# Designing a minibinder for barrier-to-autointegration factor

The target is barrier-to-autointegration factor, a small DNA-binding protein.

Target sequence: MTTSQKHRDFVAEPMGEKPVGSLAGIGEVLGKKLEDKGFDKAYVVLGQFLVLKKDEDLFREWLKDTCGANAKQSRDCFGCLREWCDAFL

Starting binder, 92 residues: MEELVRRLRRIADRILDIFRELDLDPEELRRYLHTHPDARREIDRLLNDAEDLLAELRRQMNEGTSERIKSAFVVFDHYFTVMRALVDMPNQ

In silico complex, binder last:
């Protein structure tokens, strides 16, 4: 088990209108940067993940360019979104 | 309502398959569709179908609708709105 509690909490239920900071790897700093660019809800970031074809490299590069996510943060966010999609979509 | 969500998922998956088959990023895809009318018609058909399904799902939903269905709706509504905008964006 290498996933964080934040990851497990997020994928345990439908995301609803949860804020972007609910995503694994997205803390208050990255969340604020995403929010400033219109990505204030987790479902908005998931929409971008789908636009990027659920592709790990494309999504993680986008996240890095958009809010400055490091390798761990972007990997965690990608895995969180992928698992959520597998469970609920 | 579950059937409507399943159909939306299948449309999203089909669009994803098209993207992957062409190996294009979104900007490259937009240019490709501009010069390939058969591919553009296929994407338009998929988006039109998705938009109709979203409209029907929105009509059926209410306060008693499960959180799963509500979450799927907001995700797909956002995704297909973005995809329509990307496909319809004029070349600059």
């Amino acid at each position: 088990m290498t996933t964080s509690q934040k990851h497990r909490d997020f994928v345990a239920e439908p995301m609803g209108e949860k804020p972007v900071g609910s995503l694994a790897g997205i803390g208050e700093v990255l969340g604020k940067k995403l929010e400033d660019k219109g990505f204030d809800k987790a479902y908005v970031v998931l929409g971008q993940f789908l636009v990027l074809k659920k592709d790990e490299d494309l999504f993680r590069e986008w996240l890095k360019d958009t809010c400055g996510a490091n390798a761990k943060q972007s990997r965690d966010c990608f895995g969180c979104l992928r698992e959520w999609c597998d469970a609920f979509l | 309502m579950e059937e409507l969500v399943r159909r939306l998922r299948r449309i999203a998956d089909r669009i994803l398959d098209i993207f992957r088959e062409l190996d294009l990023d979104p900007e490259e895809l937009r240019r490709y569709l501009h010069t390939h009318p058969d591919a553009r018609r296929e994407i338009d058909r998929l988006l039109n179908d998705a938009e109709d399904l979203l409209a029907e799902l929105r009509r059926q939903m209410n306060e008693g609708t499960s959180e799963r269905i509500k979450s799927a709706f907001v995700v797909f509504d956002h995704y297909f709105t973005v995809m329509r905008a990307l496909v319809d964006m004029p070349n600059q």

The target's site is a largely hydrophobic helical surface that includes Y43, V44, L46, L50, V51, W84 and F88, bordered by loop residues such as P14, G16, K53, K54 and L89. The binder meets it mainly with helices 1 and 4. All structures and binding outcomes here are computed, not measured. Each design adds mutations to the best binder so far.

## Y79V

Problem: What does Y79V, in helix 4, do to binding?

Solution: Computed binding goes down. Y79 rests against target L50 and V51, and valine may be too short to reach them. The variant cannot be placed reliably, so its contacts are unknown.

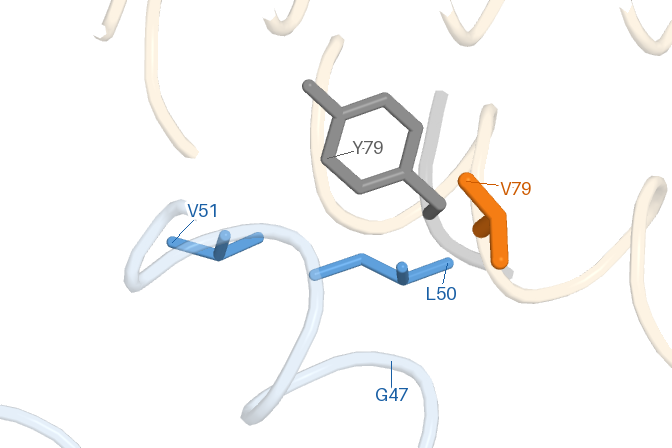
Y79V near target G47, L50 and V51, with the old side chain gray, the new one orange and target residues blue. Throughout, dashed lines are the polar contacts of just the one model drawn; the description keeps to bonds found in a majority of the models.

## F19Q+V75Y

Problem: How does F19Q+V75Y, spanning helices 1 and 4, fare?

Solution: It comes out behind in the prediction, without a dependable pose. F19 originally meets target K53, and V75 meets target L46 and W84. Glutamine may offer too little nonpolar surface, or tyrosine too much bulk.

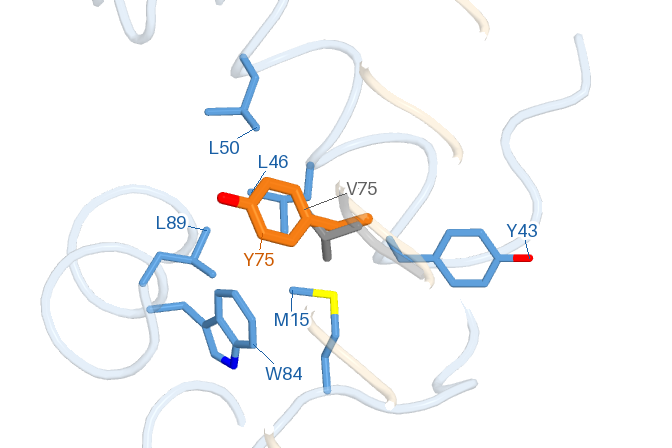
V75Y near target Y43, L46 and W84.

## F76Y

Problem: What follows when F76Y adds a hydroxyl in helix 4?

Solution: The design is predicted to bind more tightly, and F76Y is carried forward. Both rings lie against target L89, so the contacts do not explain the gain. A polar tip may suit the end of the target chain.

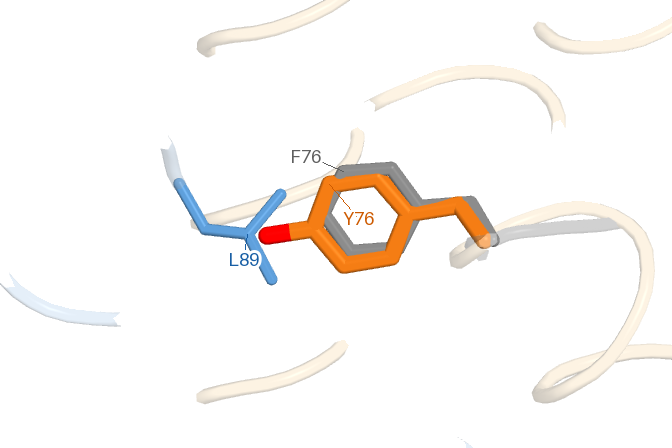
F76Y beside target L89.

## Y79K

Problem: How does Y79K, a positive charge in helix 4, compare?

Solution: It falls far behind in the prediction and has no reliable placement. The ring that covers target L50 and V51 gives way to a charged side chain, probably a poor partner for two hydrophobic residues.

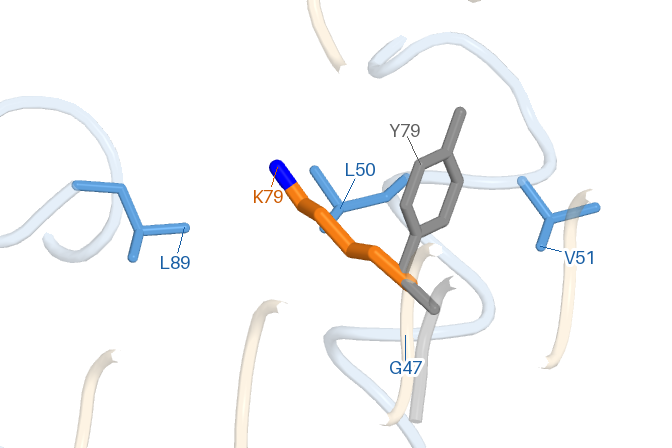
Y79K, laid onto the earlier design's pose, near target L50 and V51.

## Y76W+Y79E

Problem: What happens with Y76W+Y79E, one helical turn apart?

Solution: Computed binding drops sharply, and the pose is uncertain. Y76 normally touches target L89, and Y79 target L50 and V51. Burying glutamate there is likely costly, though the larger tryptophan could also contribute.

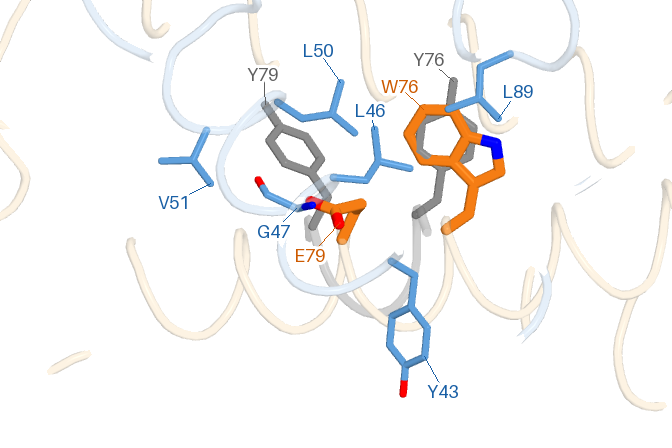
Y76W+Y79E near target L50, V51 and L89.

## L16T+S71M

Problem: Where does L16T+S71M, in helices 1 and 4, leave the binder?

Solution: It is predicted to bind much more weakly, with no trustworthy pose. L16 lies along target K53 and K54, while S71 touches target W84 and hydrogen-bonds to the G16 backbone. Threonine offers less nonpolar surface and methionine lacks serine's hydroxyl, so either could be responsible.

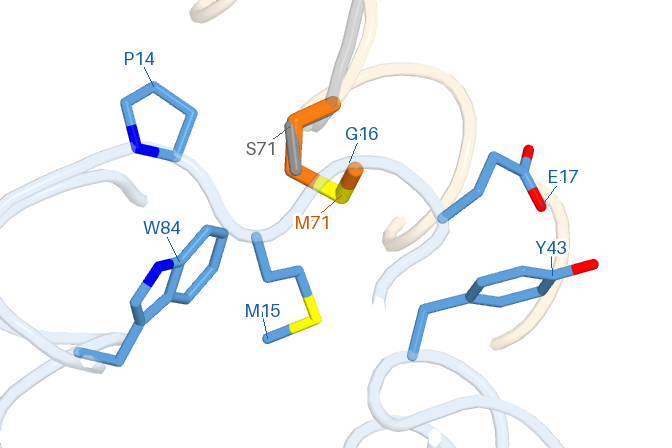
S71M, laid onto the earlier design's pose, near target P14, G16 and W84.

## S71T+M83F

Problem: What is the effect of S71T+M83F, both in helix 4?

Solution: The pair comes out far behind in the prediction and cannot be positioned with confidence. S71 sits by target G16 and W84, and M83 by target V51. Both replacements are bulkier, so crowding is plausible at either spot.

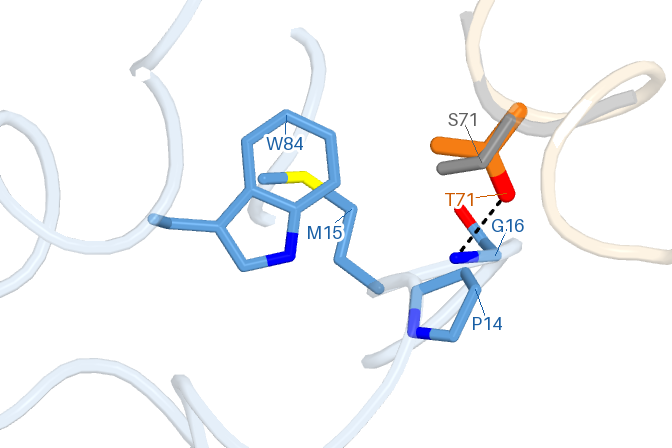
S71T near target M15, G16 and W84.

## H78A+Y79F

Problem: How do the adjacent mutations H78A+Y79F perform?

Solution: Computed binding goes down steeply, leaving the pose unresolved. H78 contacts target Y43 and V44, which alanine probably cannot cover. Y79, against target L50 and V51, loses only its hydroxyl, but this design cannot separate the two effects.

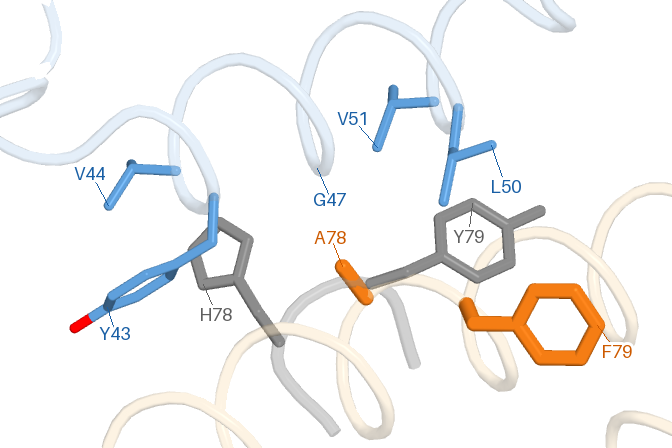
H78A+Y79F near target Y43, V44, L50 and V51.

## D23E

Problem: Does D23E, in a binder loop, make a difference?

Solution: Predicted binding stays about the same, and D23 is retained. Aspartate only grazes target K53 and glutamate makes no lasting contact, suggesting a peripheral position.

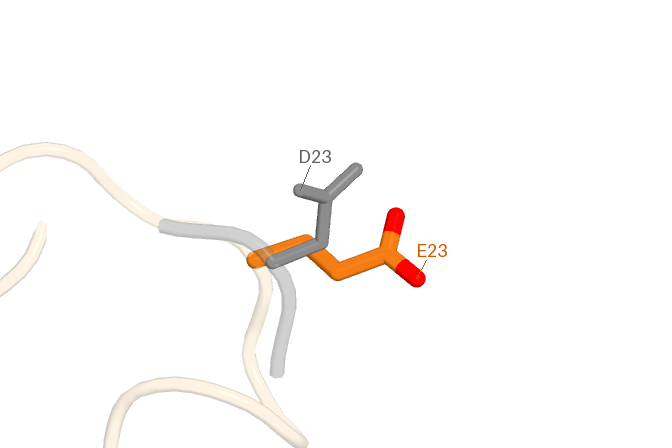
D23E, with no target residue close enough to draw.

## L16F

Problem: What does L16F, an aromatic ring in helix 1, bring?

Solution: The design is predicted to bind much more weakly and has no dependable placement. Leucine fits against target K53 and K54, whose side chains have nonpolar stems. A broad, rigid ring may not fit the same space.

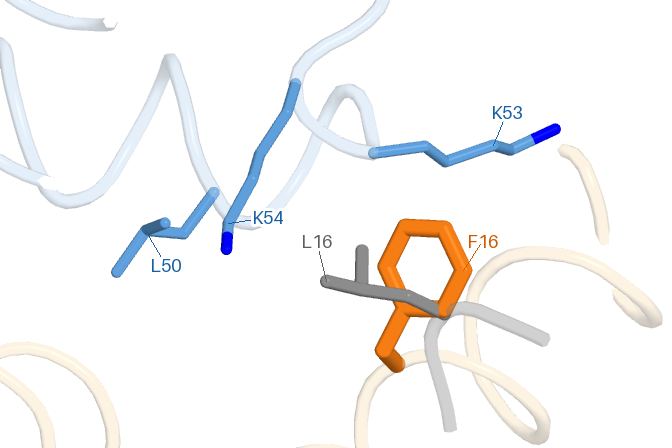
L16F near target L50, K53 and K54.

## R9K+L16I

Problem: What comes of R9K+L16I, both in helix 1?

Solution: It comes out far ahead in the prediction, and both mutations join F76Y. K9 still touches target L89 but lacks arginine's hydrogen bond to that backbone. I16 keeps leucine's partners, target K53 and K54. These contacts do not explain the gain, and neither mutation can be credited alone.

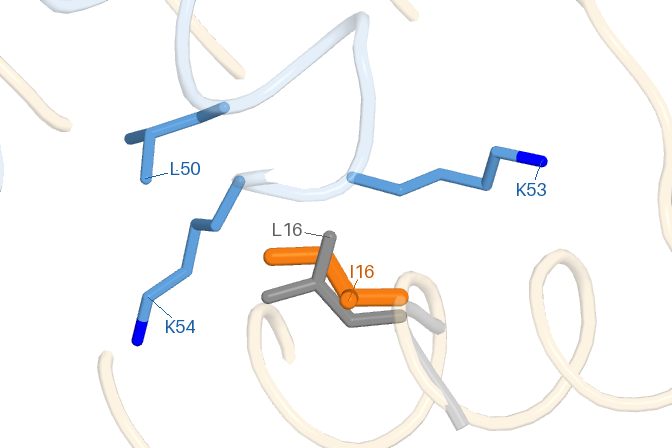
L16I near target L50, K53 and K54.

## V74L+Y79F

Problem: How does V74L+Y79F, in helix 4, compare with the best design so far?

Solution: The two are about level in the prediction, so the pair is not adopted. L74 keeps the contact with target Y43, and F79 those with target L50 and V51, suggesting that the hydroxyl is dispensable. New contacts from binder I16 and Y76 to target L50 may offset losses, including binder L24's backbone hydrogen bond to target K53.

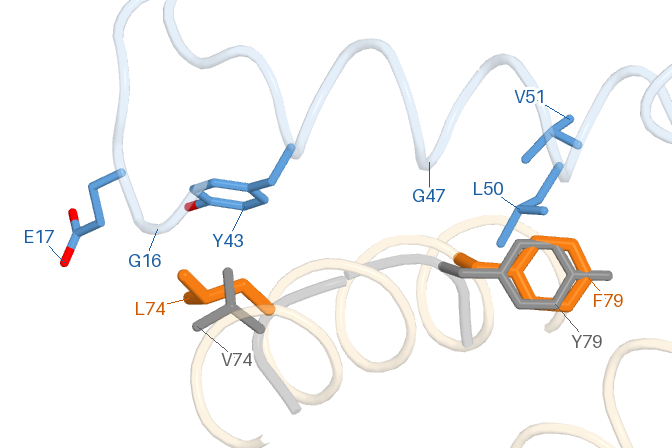
V74L+Y79F near target Y43, L50 and V51.

## R20Y+Y79F

Problem: What does R20Y+Y79F, across helices 1 and 4, do?

Solution: Computed binding falls a long way. F79 still meets target L50 and V51. Y20 touches target K53 without arginine's hydrogen bond to its backbone, while binder F19 and L24 lose that lysine and I16 loses target K54. Disruption around this target loop is the likeliest cause, although R20Y is not tested alone.

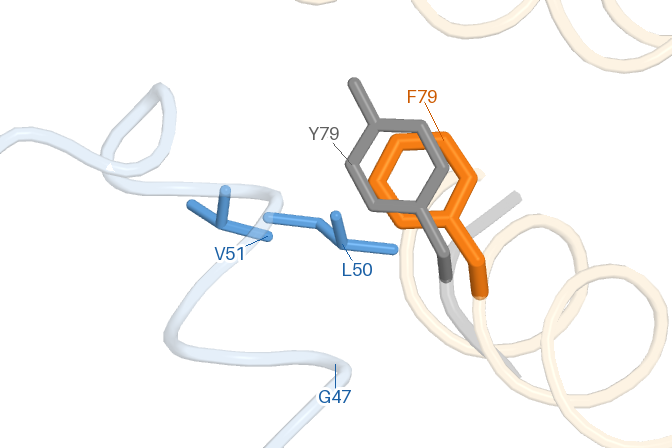
Y79F near target G47, L50 and V51.

## N48R+E67A

Problem: How does N48R+E67A, in helices 3 and 4, affect binding?

Solution: The prediction hardly moves, and neither mutation is kept. Binder position 48 has no steady target partner in either form. Alanine at 67 touches target P14 as glutamate does, so that contact seems not to need a charge.

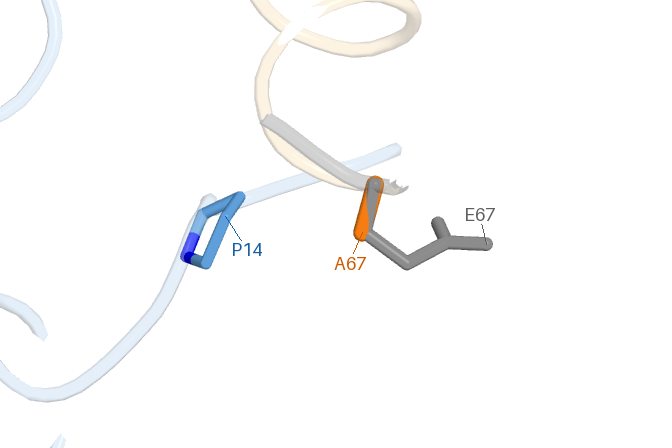
E67A beside target P14.

## R68L+A72F

Problem: What happens when R68L+A72F makes helix 4 more hydrophobic?

Solution: The binder is predicted to bind far more weakly. L68 touches target P14 and F88 but loses arginine's hydrogen bond to the F88 backbone. F72 reaches target F88 and L89, where alanine only brushes L89. Binder E67 and V75 also lose target P14 and W84, respectively. The missing bond or a shifted helix may outweigh the added packing.

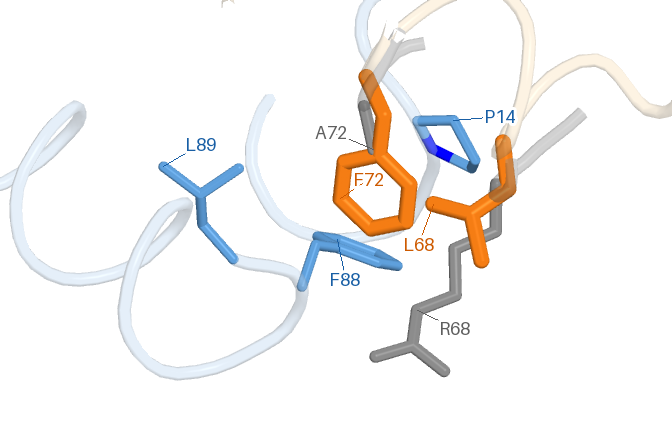
R68L+A72F near target P14, F88 and L89.

## D25Q+M83W

Problem: How does D25Q+M83W, in a loop and helix 4, turn out?

Solution: It lands far behind in the prediction. Binder position 25 trades a glancing contact with target K53 for one with target L58. M83 rests on target V51, which tryptophan scarcely touches. Poorer packing could be the cause, as could removing a negative charge near the lysine.

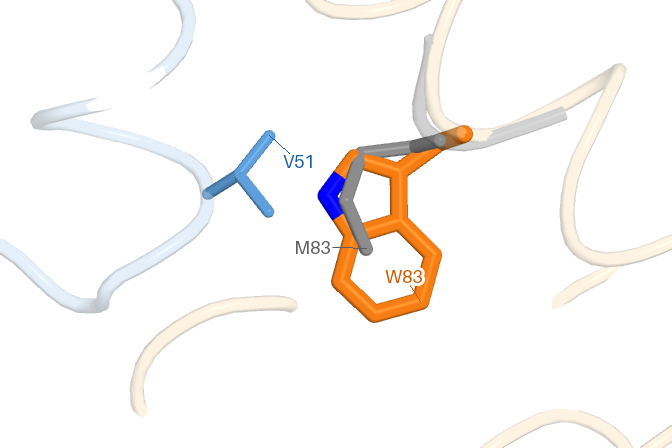
M83W beside target V51.

## S71T

Problem: What does S71T do on its own?

Solution: Computed binding goes down. In the best design so far, S71 hydrogen-bonds to the backbones of target M15 and G16 and touches P14 and W84. Threonine contacts target M15 and W84 but makes neither bond, perhaps because its methyl group displaces the hydroxyl. Elsewhere, binder D13 and R20 gain salt bridges to target K54 and D55, while binder F19 and L24 lose target K53.

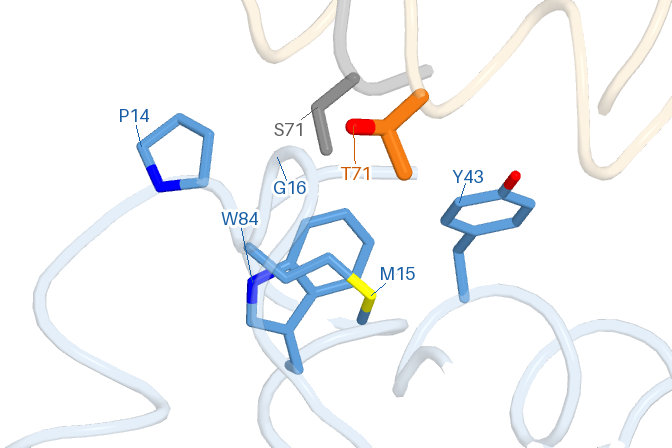
S71T near target P14, M15, G16 and W84.

## F19W+R68F

Problem: What is the result of F19W+R68F, in helices 1 and 4?

Solution: Much weaker binding is predicted. W19 keeps target K53 and adds V51, while F68 stays against target F88 without arginine's hydrogen bond to its backbone. That bond is also missing in R68L+A72F, which suggests it matters, though both designs carry a second mutation.

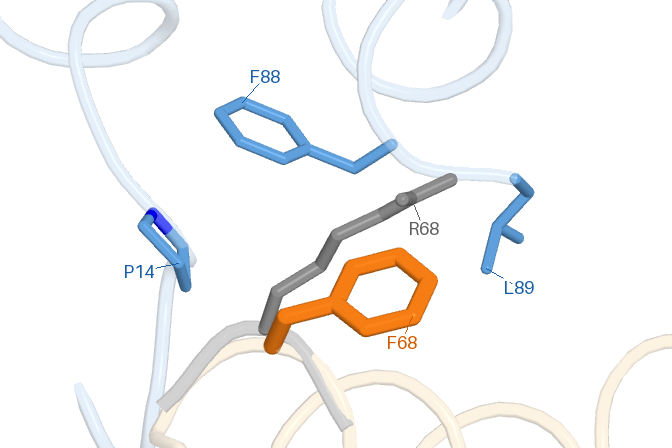
R68F near target P14, F88 and L89.

## F19M+V74L

Problem: How does F19M+V74L, in helices 1 and 4, fare?

Solution: Computed binding goes up, and both mutations are kept. M19 and L74 retain their predecessors' partners, target K53 and Y43. Binder P26, V75 and Y76 gain target V51, Y43 and L50, respectively, while V75 loses target W84. The interface may settle more snugly, but neither mutation's share is isolated.

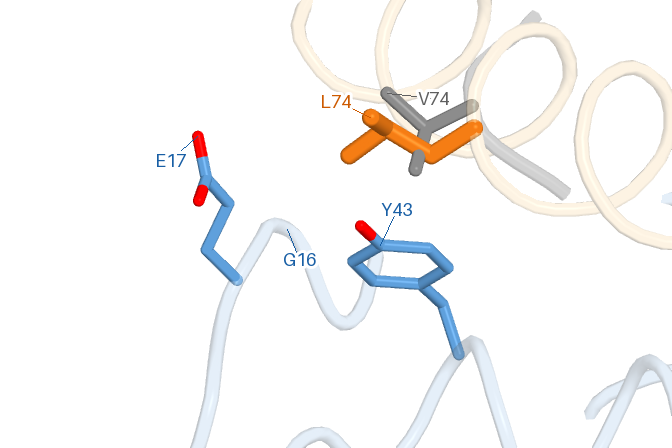
V74L near target G16, E17 and Y43.

## What this target wants from a binder

The best design overall carries R9K+L16I+F19M+V74L+F76Y. It is predicted to bind far more tightly than the start, with a confidently modelled interface.

Final sequence: MEELVRRLKRIADRIIDIMRELDLDPEELRRYLHTHPDARREIDRLLNDAEDLLAELRRQMNEGTSERIKSAFLVYDHYFTVMRALVDMPNQ

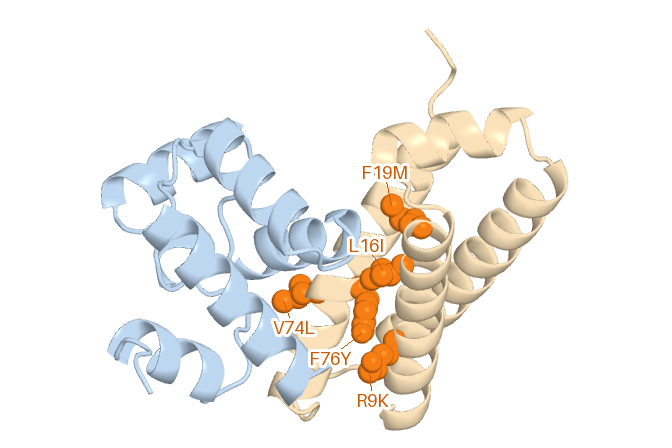
The final complex, with the target pale blue, the binder pale orange and side chains that differ from the start as orange spheres.

The predictions favor nonpolar and aromatic side chains along binder helix 4. L74, V75 and H78 cover the patch around target Y43, and Y76 spans target L50 and L89. An aromatic ring at 79 covers target L50 and V51, with binder V82 and M83 also against V51. On helix 1, they favor K9 by target L89 together with I16 along target K53 and K54, plus a flexible M19 when paired with L74.

They also favor hydrogen bonds around this core: from a small serine at 71 to the backbone of target G16, from arginines at 20 and 68 to the backbones of target K53 and F88, and between the binder's L24 backbone and target K53.

Single mutations argue against valine or lysine at binder position 79, phenylalanine at 16 and threonine at 71. Paired mutations add more tentative warnings against glutamate at 79, shrinking H78, replacing R20 or R68, and putting large rings at 72, 75 or 83. Overall, the predictions favor modest changes in shape that preserve these hydrogen bonds over added bulk.